# Side-chain swaps in a nanobody against an Arm DNA-binding domain

The target is an Arm DNA-binding domain-containing protein from Bacteroidales.

Target sequence: MSTTVNVVCYKSKVLKNNESPLMIRVCKDWKMKYQSLGISILPKYWDFKANKPTSKCPNKEYTERLIAEKVKVYTDKVIGFKSQEKNLQQLL

Starting nanobody, numbered sequentially along the chain: EVQLVESGGGLVRAGGSLRLSCAASLRSRLLENDLVGWFRQDPGKEREFVAAIFWGEGSTSYPDSVKGRFTISKDNARNAVYLQMNNLKPEDTAVYYCAVNRPSRDGSTTYDYWGQGTQVTVSS

Predicted starting complex, target first:
């Protein structure tokens, strides 16, 4: 199983405002690790198959930019590589 | 906590096909963030990863040794996963185990649950 990195809405956890946290999921072989992005979304505005906000998400473009910024902070902090896919196999 | 029951194993000639089934039973419904998969093991050897599927999103993964020959799929209504094994070879002979890797509520750790295994034997 190659290493994958995805942004996921962690629906099993519900915060005070009824939102669920967005997390980075790193998966290599049978091992998963989740890291919070520090942001949240209502699950009804998350497309769980595509792992991105739905077309009905309020301020969708801003939310997508915020997600991308948070992912970049995470990858720069723990992975400073030219090709994230190729080098992420060692992250676990 | 998660109870897994495999079925569909048996004896088949090289080049043949088998379909394995794994059902999660009782109170053990598969959850959105579960990773469900198949492993295999020969006596005296380490357990080998064969296939995985994320229960919620449905994305799959395979090692090179089975890619193109084996396909994992799911059926949400039956709370089950399947392994379609085509073009079987004698080296595919093993006990096949269904497994679930379930993340904790906050995602900080994961738990493994294993079925009891089903024998697949491929004769030359």
């Amino acid at each position: 199983m190659s290493t994958t990195v995805n942004v996921v809405c962690y629906k099993s956890k519900v915060l005070k405002n009824n939102e669920s946290p967005l997390m980075i999921r790193v998966c290599k072989d049978w091992k998963m690790k989740y890291q919070s992005l520090g942001i949240s979304i209502l699950p009804k505005y998350w497309d769980f198959k595509a792992n991105k906000p739905t077309s009905k998400c309020p301020n969708k473009e801003y939310t997508e930019r915020l997600i991308a910024e948070k992912v970049k902070v995470y990858t720069d902090k723990v992975i400073g590589f030219k090709s994230q896919e190729k080098n992420l196999q060692q992250l676990l | 906590e998660v109870q897994l029951v495999e079925s569909g194993g048996g004896l088949v000639r090289a080049g043949g096909s088998l379909r394995l089934s794994c059902a999660a039973s009782l109170r053990s419904r598969l959850l959105e963030n579960d990773l469900v998969g198949w492993f295999r093991q020969d006596p005296g050897k380490e357990r080998e990863f064969v296939a995985a599927i994320f229960w919620g999103e449905g994305s799959t993964s395979y090692p090179d040794s089975v890619k193109g020959r084996f396909t994992i799929s799911k059926d949400n209504a039956r709370n089950a996963v399947y392994l379609q094994m085509n073009n079987l070879k004698p080296e595919d002979t093993a006990v096949y185990y269904c497994a679930v890797n379930r993340p904790s509520r906050d995602g900080s750790t994961t738990y493994d649950y294993w079925g009891q295994g089903t024998q697949v034997t491929v004769s030359s």

All structures and binding outcomes here are computational estimates, and none has been measured.

## 1. What does N101->M do in the binder's CDR3?

Predicted binding is improved, and the variant becomes the running best. Asparagine rests against target W30, while methionine reaches both W30 and M32. A longer, nonpolar side chain probably suits this hydrophobic patch.

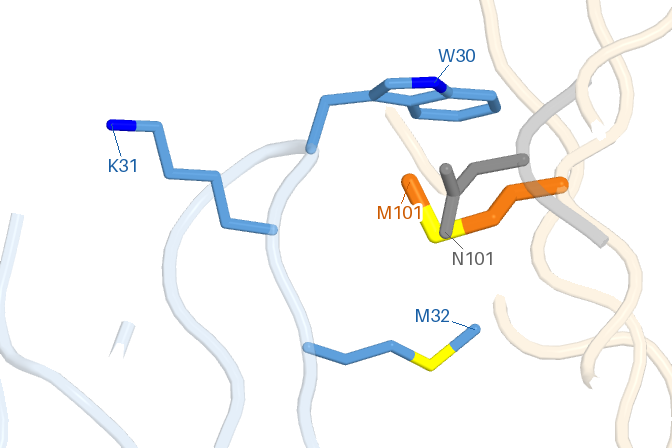
N101->M, with the old side chain gray, the new one orange, and target W30, K31 and M32 blue. Only one of the repeated predictions is pictured each time, with dashes for its possible hydrogen bonds; some don't hold up in repeat predictions, and the text doesn't count them.

## 2. How does R105->S in CDR3 fare?

It ranks better and is carried forward. Arginine only grazes the target's loop, whereas serine lies against Y10 and K13 there and makes a backbone hydrogen bond to Y10. The smaller residue may let CDR3 settle differently, although three hydrogen bonds elsewhere disappear.

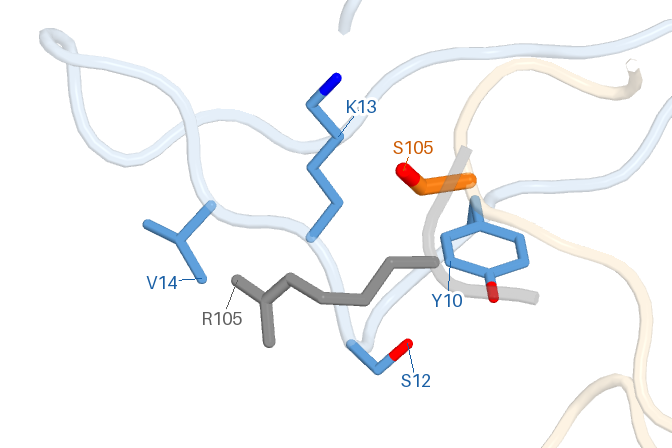
R105->S beside target Y10, S12, K13 and V14.

## 3. What follows from S59->V in CDR2?

Predicted binding is much weaker, so the swap is dropped. Neither residue touches the target steadily, which leaves no direct explanation. Elsewhere, binder S61 loses its hydrogen bond to target D29, and binder S105 loses its packing.

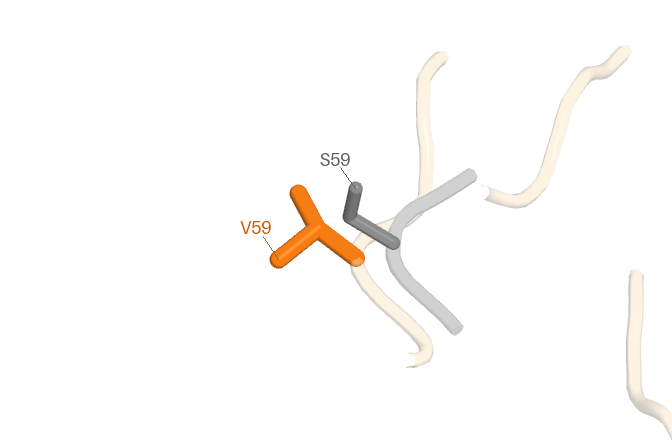
S59->V, with no target residue close enough to draw.

## 4. What happens with L35->S in CDR1?

The variant is a far poorer predicted binder, and leucine stays. Leucine covers target W30 and M32, but serine reaches only M32. A small polar group probably leaves the tryptophan ring poorly enclosed.

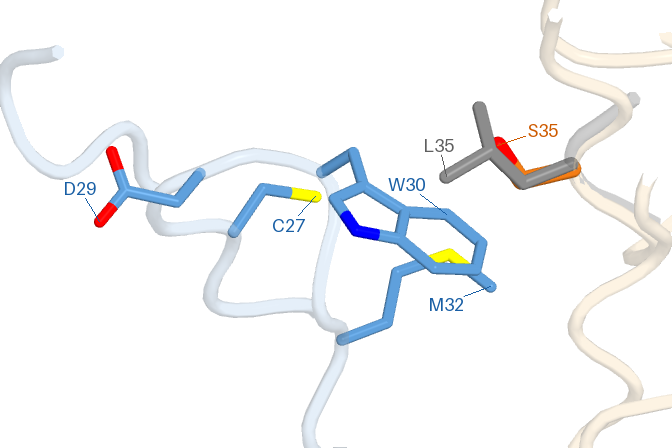
L35->S near target C27, D29, W30 and M32.

## 5. Does E57->D in CDR2 make a difference?

It ranks worse than the running best and is set aside. Both acids form a salt bridge with target R25 and a hydrogen bond to N51. The shorter one may shift the binder, whose S105 stops resting on target Y10 and K13.

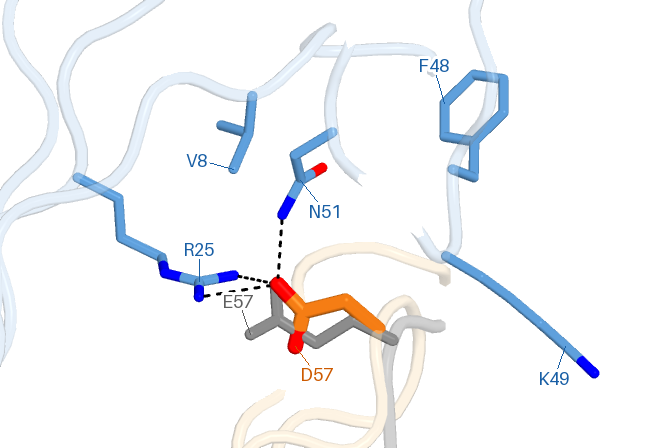
E57->D among target R25, F48, K49 and N51.

## 6. What is the effect of G107->L in CDR3?

The modelled interaction gets weaker, so glycine remains. Glycine hardly reaches the target, while leucine meets its Y10, M23 and Y34. Binder S105 loses its packing, however, suggesting that the added bulk costs the loop its fit elsewhere.

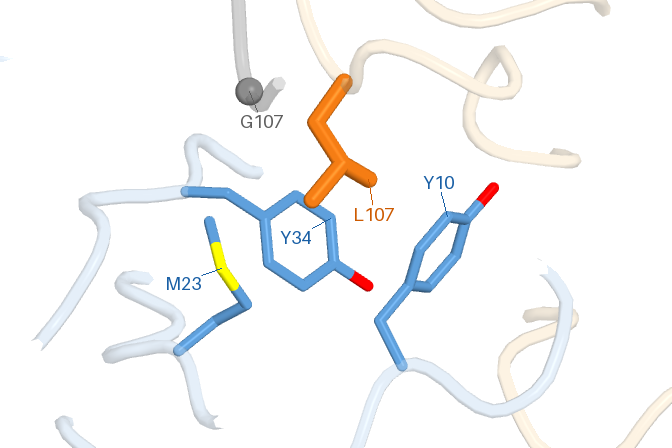
G107->L facing target Y10, M23 and Y34.

## 7. How does F54->W + S61->R + D112->Y turn out?

Predicted binding is reduced, and none is kept. In CDR2, W54 retains phenylalanine's contacts with target R25, C27 and M32, while R61 lies against target C27 and D29, bonding to the latter's backbone. In CDR3, Y112 gives up aspartate's faint contact with target W30. Binder A52 and A99 also lose W30, which may matter, but no single swap can be blamed.

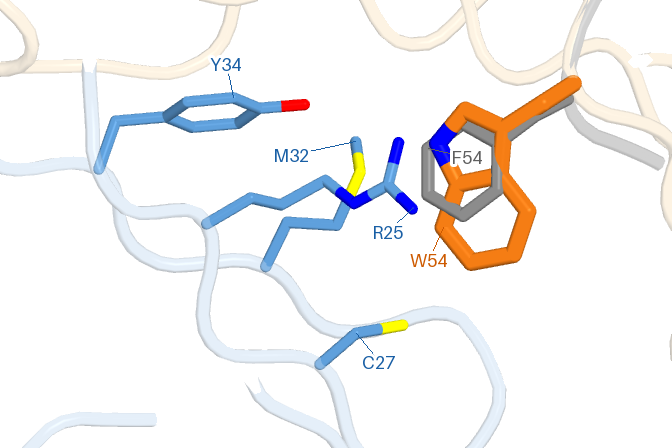
F54->W against target R25, C27, M32 and Y34.

## 8. What comes of V36->F + F54->D + V100->L?

The trio, one swap per CDR, ranks far worse and is discarded. Beforehand, both valines skim target W30, and F54 sits on target R25, C27 and M32. The variant cannot be placed reliably, so crowding and lost aromatic packing are only possible explanations.

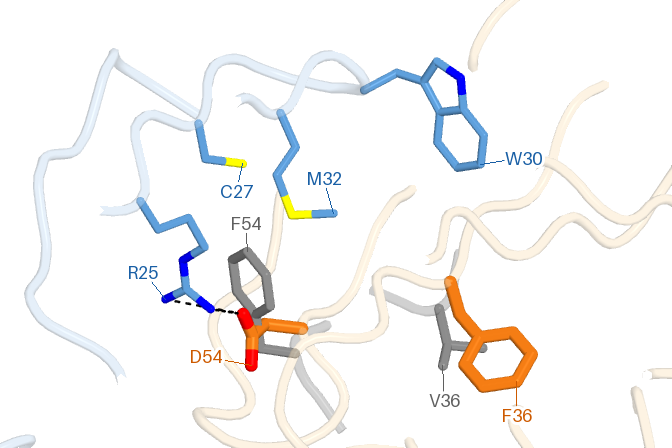
F54->D and V36->F near target R25, C27, W30 and M32.

## 9. How does the design respond to G37->D in CDR1?

Predicted binding is greatly reduced, and the running best stands. Glycine lies at the edge of target W30, and with aspartate no dependable complex emerges. There may be little room here for a side chain, especially a charged one.

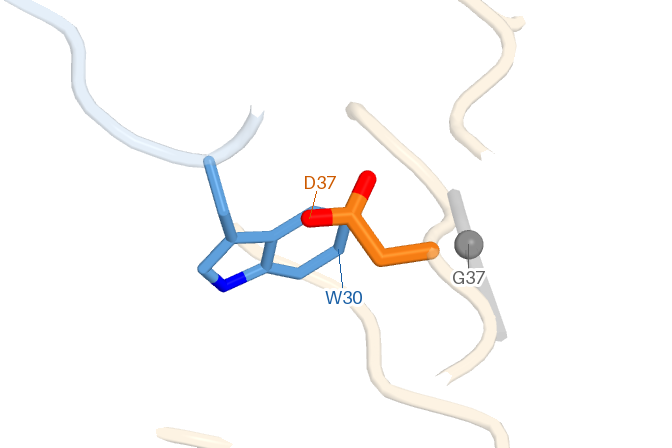
G37->D overlaid on the earlier design's pose, beside target W30.

## 10. What does S105->Y change in CDR3?

Predicted binding is essentially unchanged, so serine stays. Tyrosine keeps the packing against target Y10 and K13 but lacks the backbone hydrogen bond. Its ring appears to bring no net benefit.

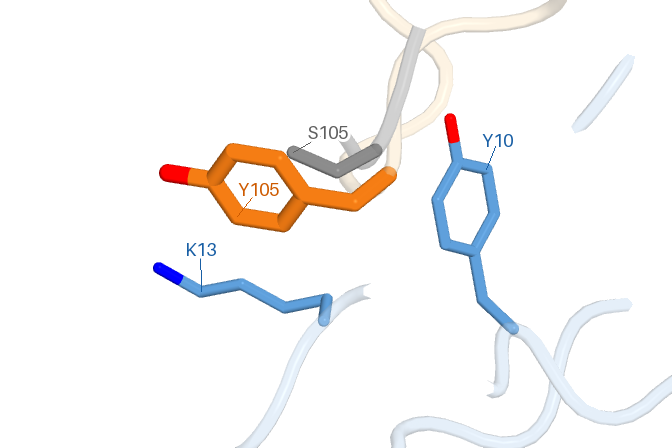
S105->Y next to target Y10 and K13.

## 11. Where does G37->E in CDR1 leave the design?

It ranks far worse, and glycine is retained. Glutamate, like glycine, only brushes target W30, but binder L35 and A52 now lose that ring. Together with step 9, this suggests that an acidic side chain here disrupts the pocket around W30.

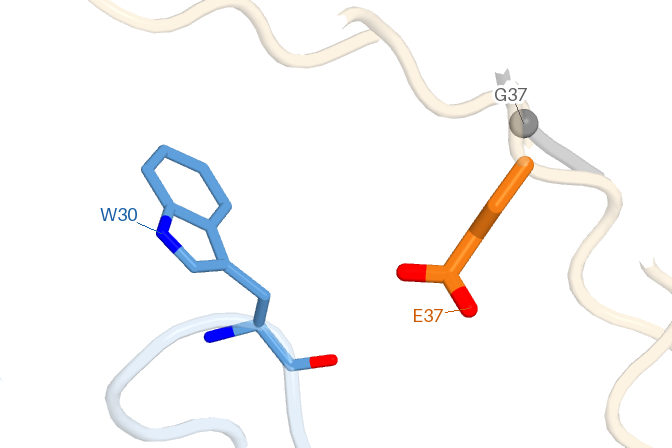
G37->E beside target W30.

## 12. What does E57->D + S59->V + G107->P yield?

This is a better predicted binder and becomes the running best. In CDR2, D57 keeps the links to target R25 and N51 and adds a backbone-to-backbone hydrogen bond with F48. Binder V59 meets target T4, where serine has no steady partner. In CDR3, proline replaces glycine's marginal contacts with packing against target Y10 and M23.

Each CDR2 swap ranks worse alone, so their effects seem to depend on the surrounding sequence.

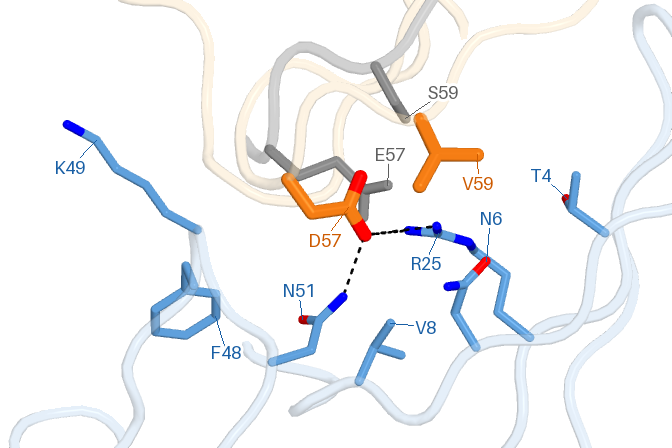
E57->D and S59->V near target T4, R25, F48, K49 and N51.

## 13. How does D57->T in CDR2 compare?

The modelled interaction gets much weaker, and aspartate stays. Aspartate ties CDR2 to target R25, F48, K49 and N51, whereas the threonine variant has no trustworthy placement. Losing the charge that pairs with R25 is a likely cause.

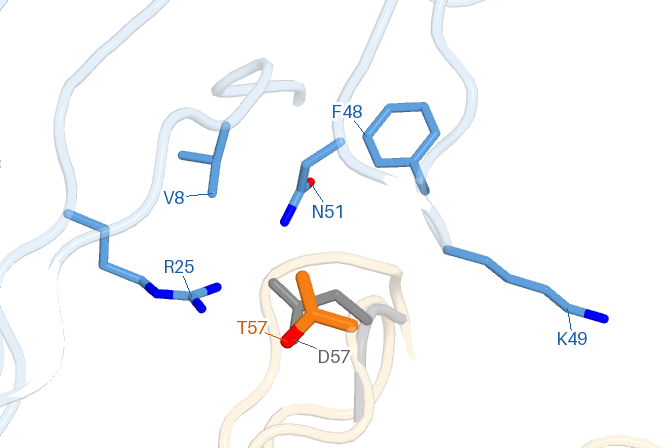
D57->T overlaid on the earlier design's pose, near target R25, F48, K49 and N51.

## 14. What results from L35->I + F54->Y + S105->Y?

The variant is a much poorer predicted binder and is dropped. In the running best, L35 in CDR1 touches target W30, F54 in CDR2 covers target R25, C27 and M32, and S105 in CDR3 now makes only glancing contacts. With no reliable model of the new complex, the contacts cannot show which swap is responsible.

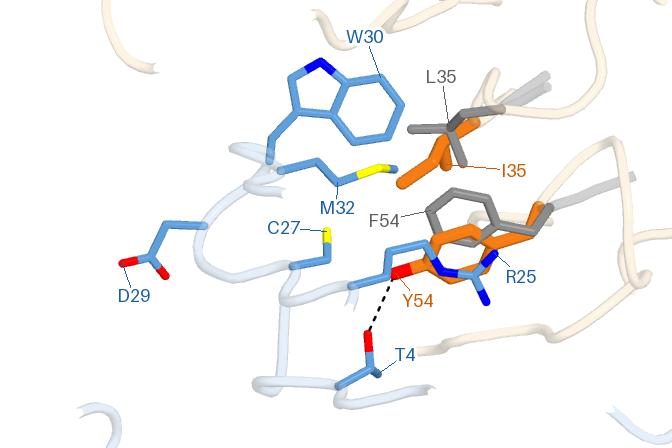
F54->Y and L35->I near target R25, C27, W30 and M32.

## 15. Does P107->G in CDR3 matter?

Predicted binding is weaker, so proline is kept. Glycine gives up the packing on target Y10 and M23, and binder D57 loses its backbone bond to target F48. This reversal isolates a contribution from proline. Since leucine reaches the same residues in step 6 yet ranks worse, proline's rigid shape may count for more than contact alone.

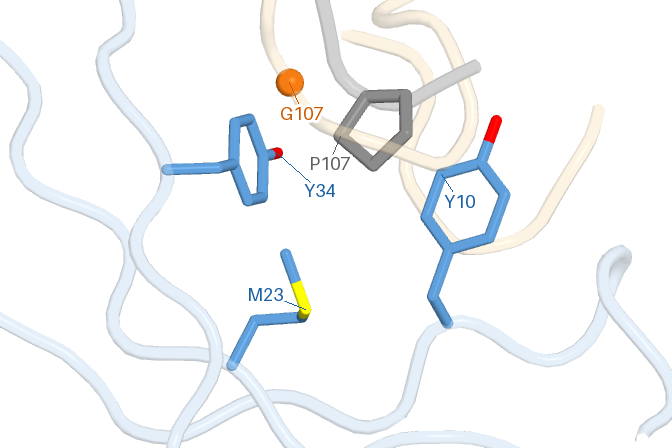
P107->G facing target Y10, M23 and Y34.

## 16. How does F54->Y + S105->I + P107->G fare?

It ranks far worse, leaving the running best in place. In CDR2, tyrosine holds target R25 and M32 but loses C27. In CDR3, I105 gains a backbone hydrogen bond to target Y10, while G107 loses proline's packing. Removing proline is unfavorable alone, but the shares of the other swaps cannot be separated.

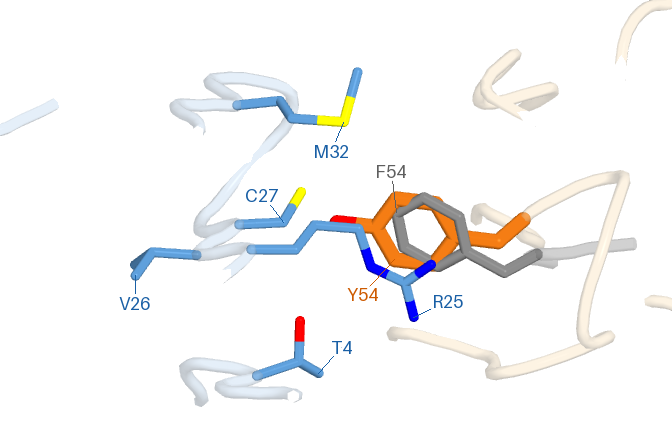
F54->Y among target T4, R25, V26, C27 and M32.

## 17. What happens with S104->D in CDR3?

Predicted binding is sharply reduced, and serine remains. Serine makes a backbone hydrogen bond to target Y10, whereas aspartate merely skirts Y10 and S12. Binder L35 and A52 also come off target W30, so the disturbance seems to spread beyond the loop.

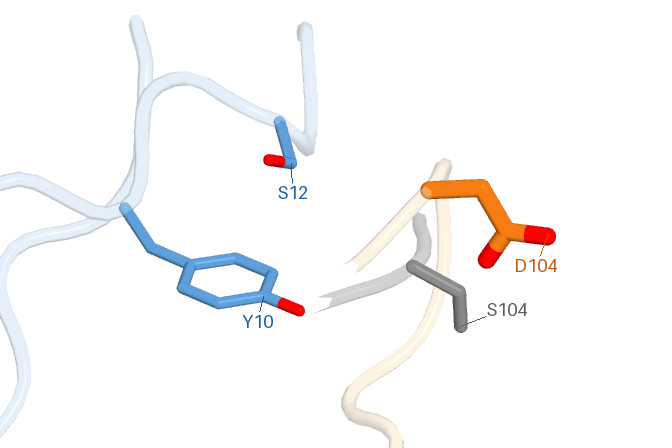
S104->D beside target Y10 and S12.

## 18. What is the effect of E32->W in CDR1?

The modelled interaction gets weaker, and the swap is not kept. Glutamate forms a salt bridge with target K11 and leans on F48. Tryptophan touches target V8, K11 and F48, but its larger surface apparently cannot replace the charge pair.

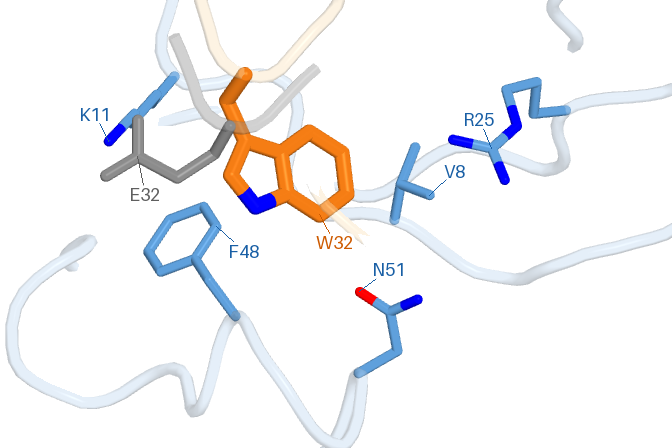
E32->W near target V8, K11 and F48.

## Which design ranks best overall?

The design from step 12 does, and it is a far better predicted binder than the starting nanobody. It carries E57->D + S59->V + N101->M + R105->S + G107->P.

Final sequence: EVQLVESGGGLVRAGGSLRLSCAASLRSRLLENDLVGWFRQDPGKEREFVAAIFWGDGVTSYPDSVKGRFTISKDNARNAVYLQMNNLKPEDTAVYYCAVMRPSSDPSTTYDYWGQGTQVTVSS

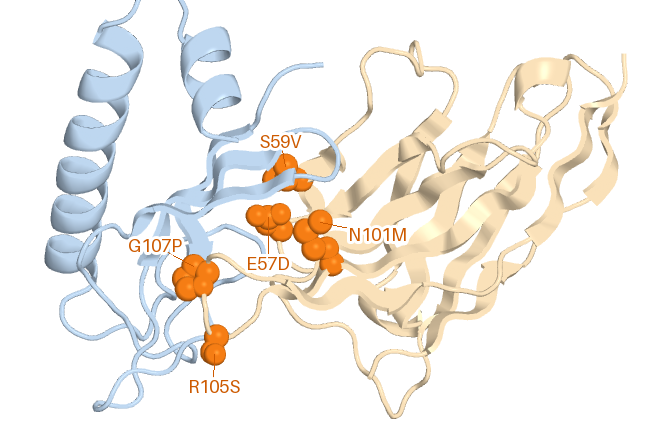
The final complex, with the target pale blue, the binder pale orange and side chains that differ from the start as orange spheres.

## What does this target want from a binder?

The predictions favor a nonpolar pocket around target W30, built from binder L35, F39, F49, A52, A99 and M101, with glycine at 37. Nearby, binder F54 covers target R25, C27 and M32, although its replacements appear only alongside other swaps.

Around that core, they favor acids at binder positions 57 and 32, paired with target R25 and K11 respectively. Near target Y10, they favor P103, S104 and P107 in CDR3, with serine or tyrosine over arginine at 105.

They disfavor serine at binder position 35, acids at 37, aspartate at 104, leucine at 107 and the loss of either salt bridge. Extra contact at one position does not ensure stronger predicted binding, and binder D57 and V59 are best kept together with P107.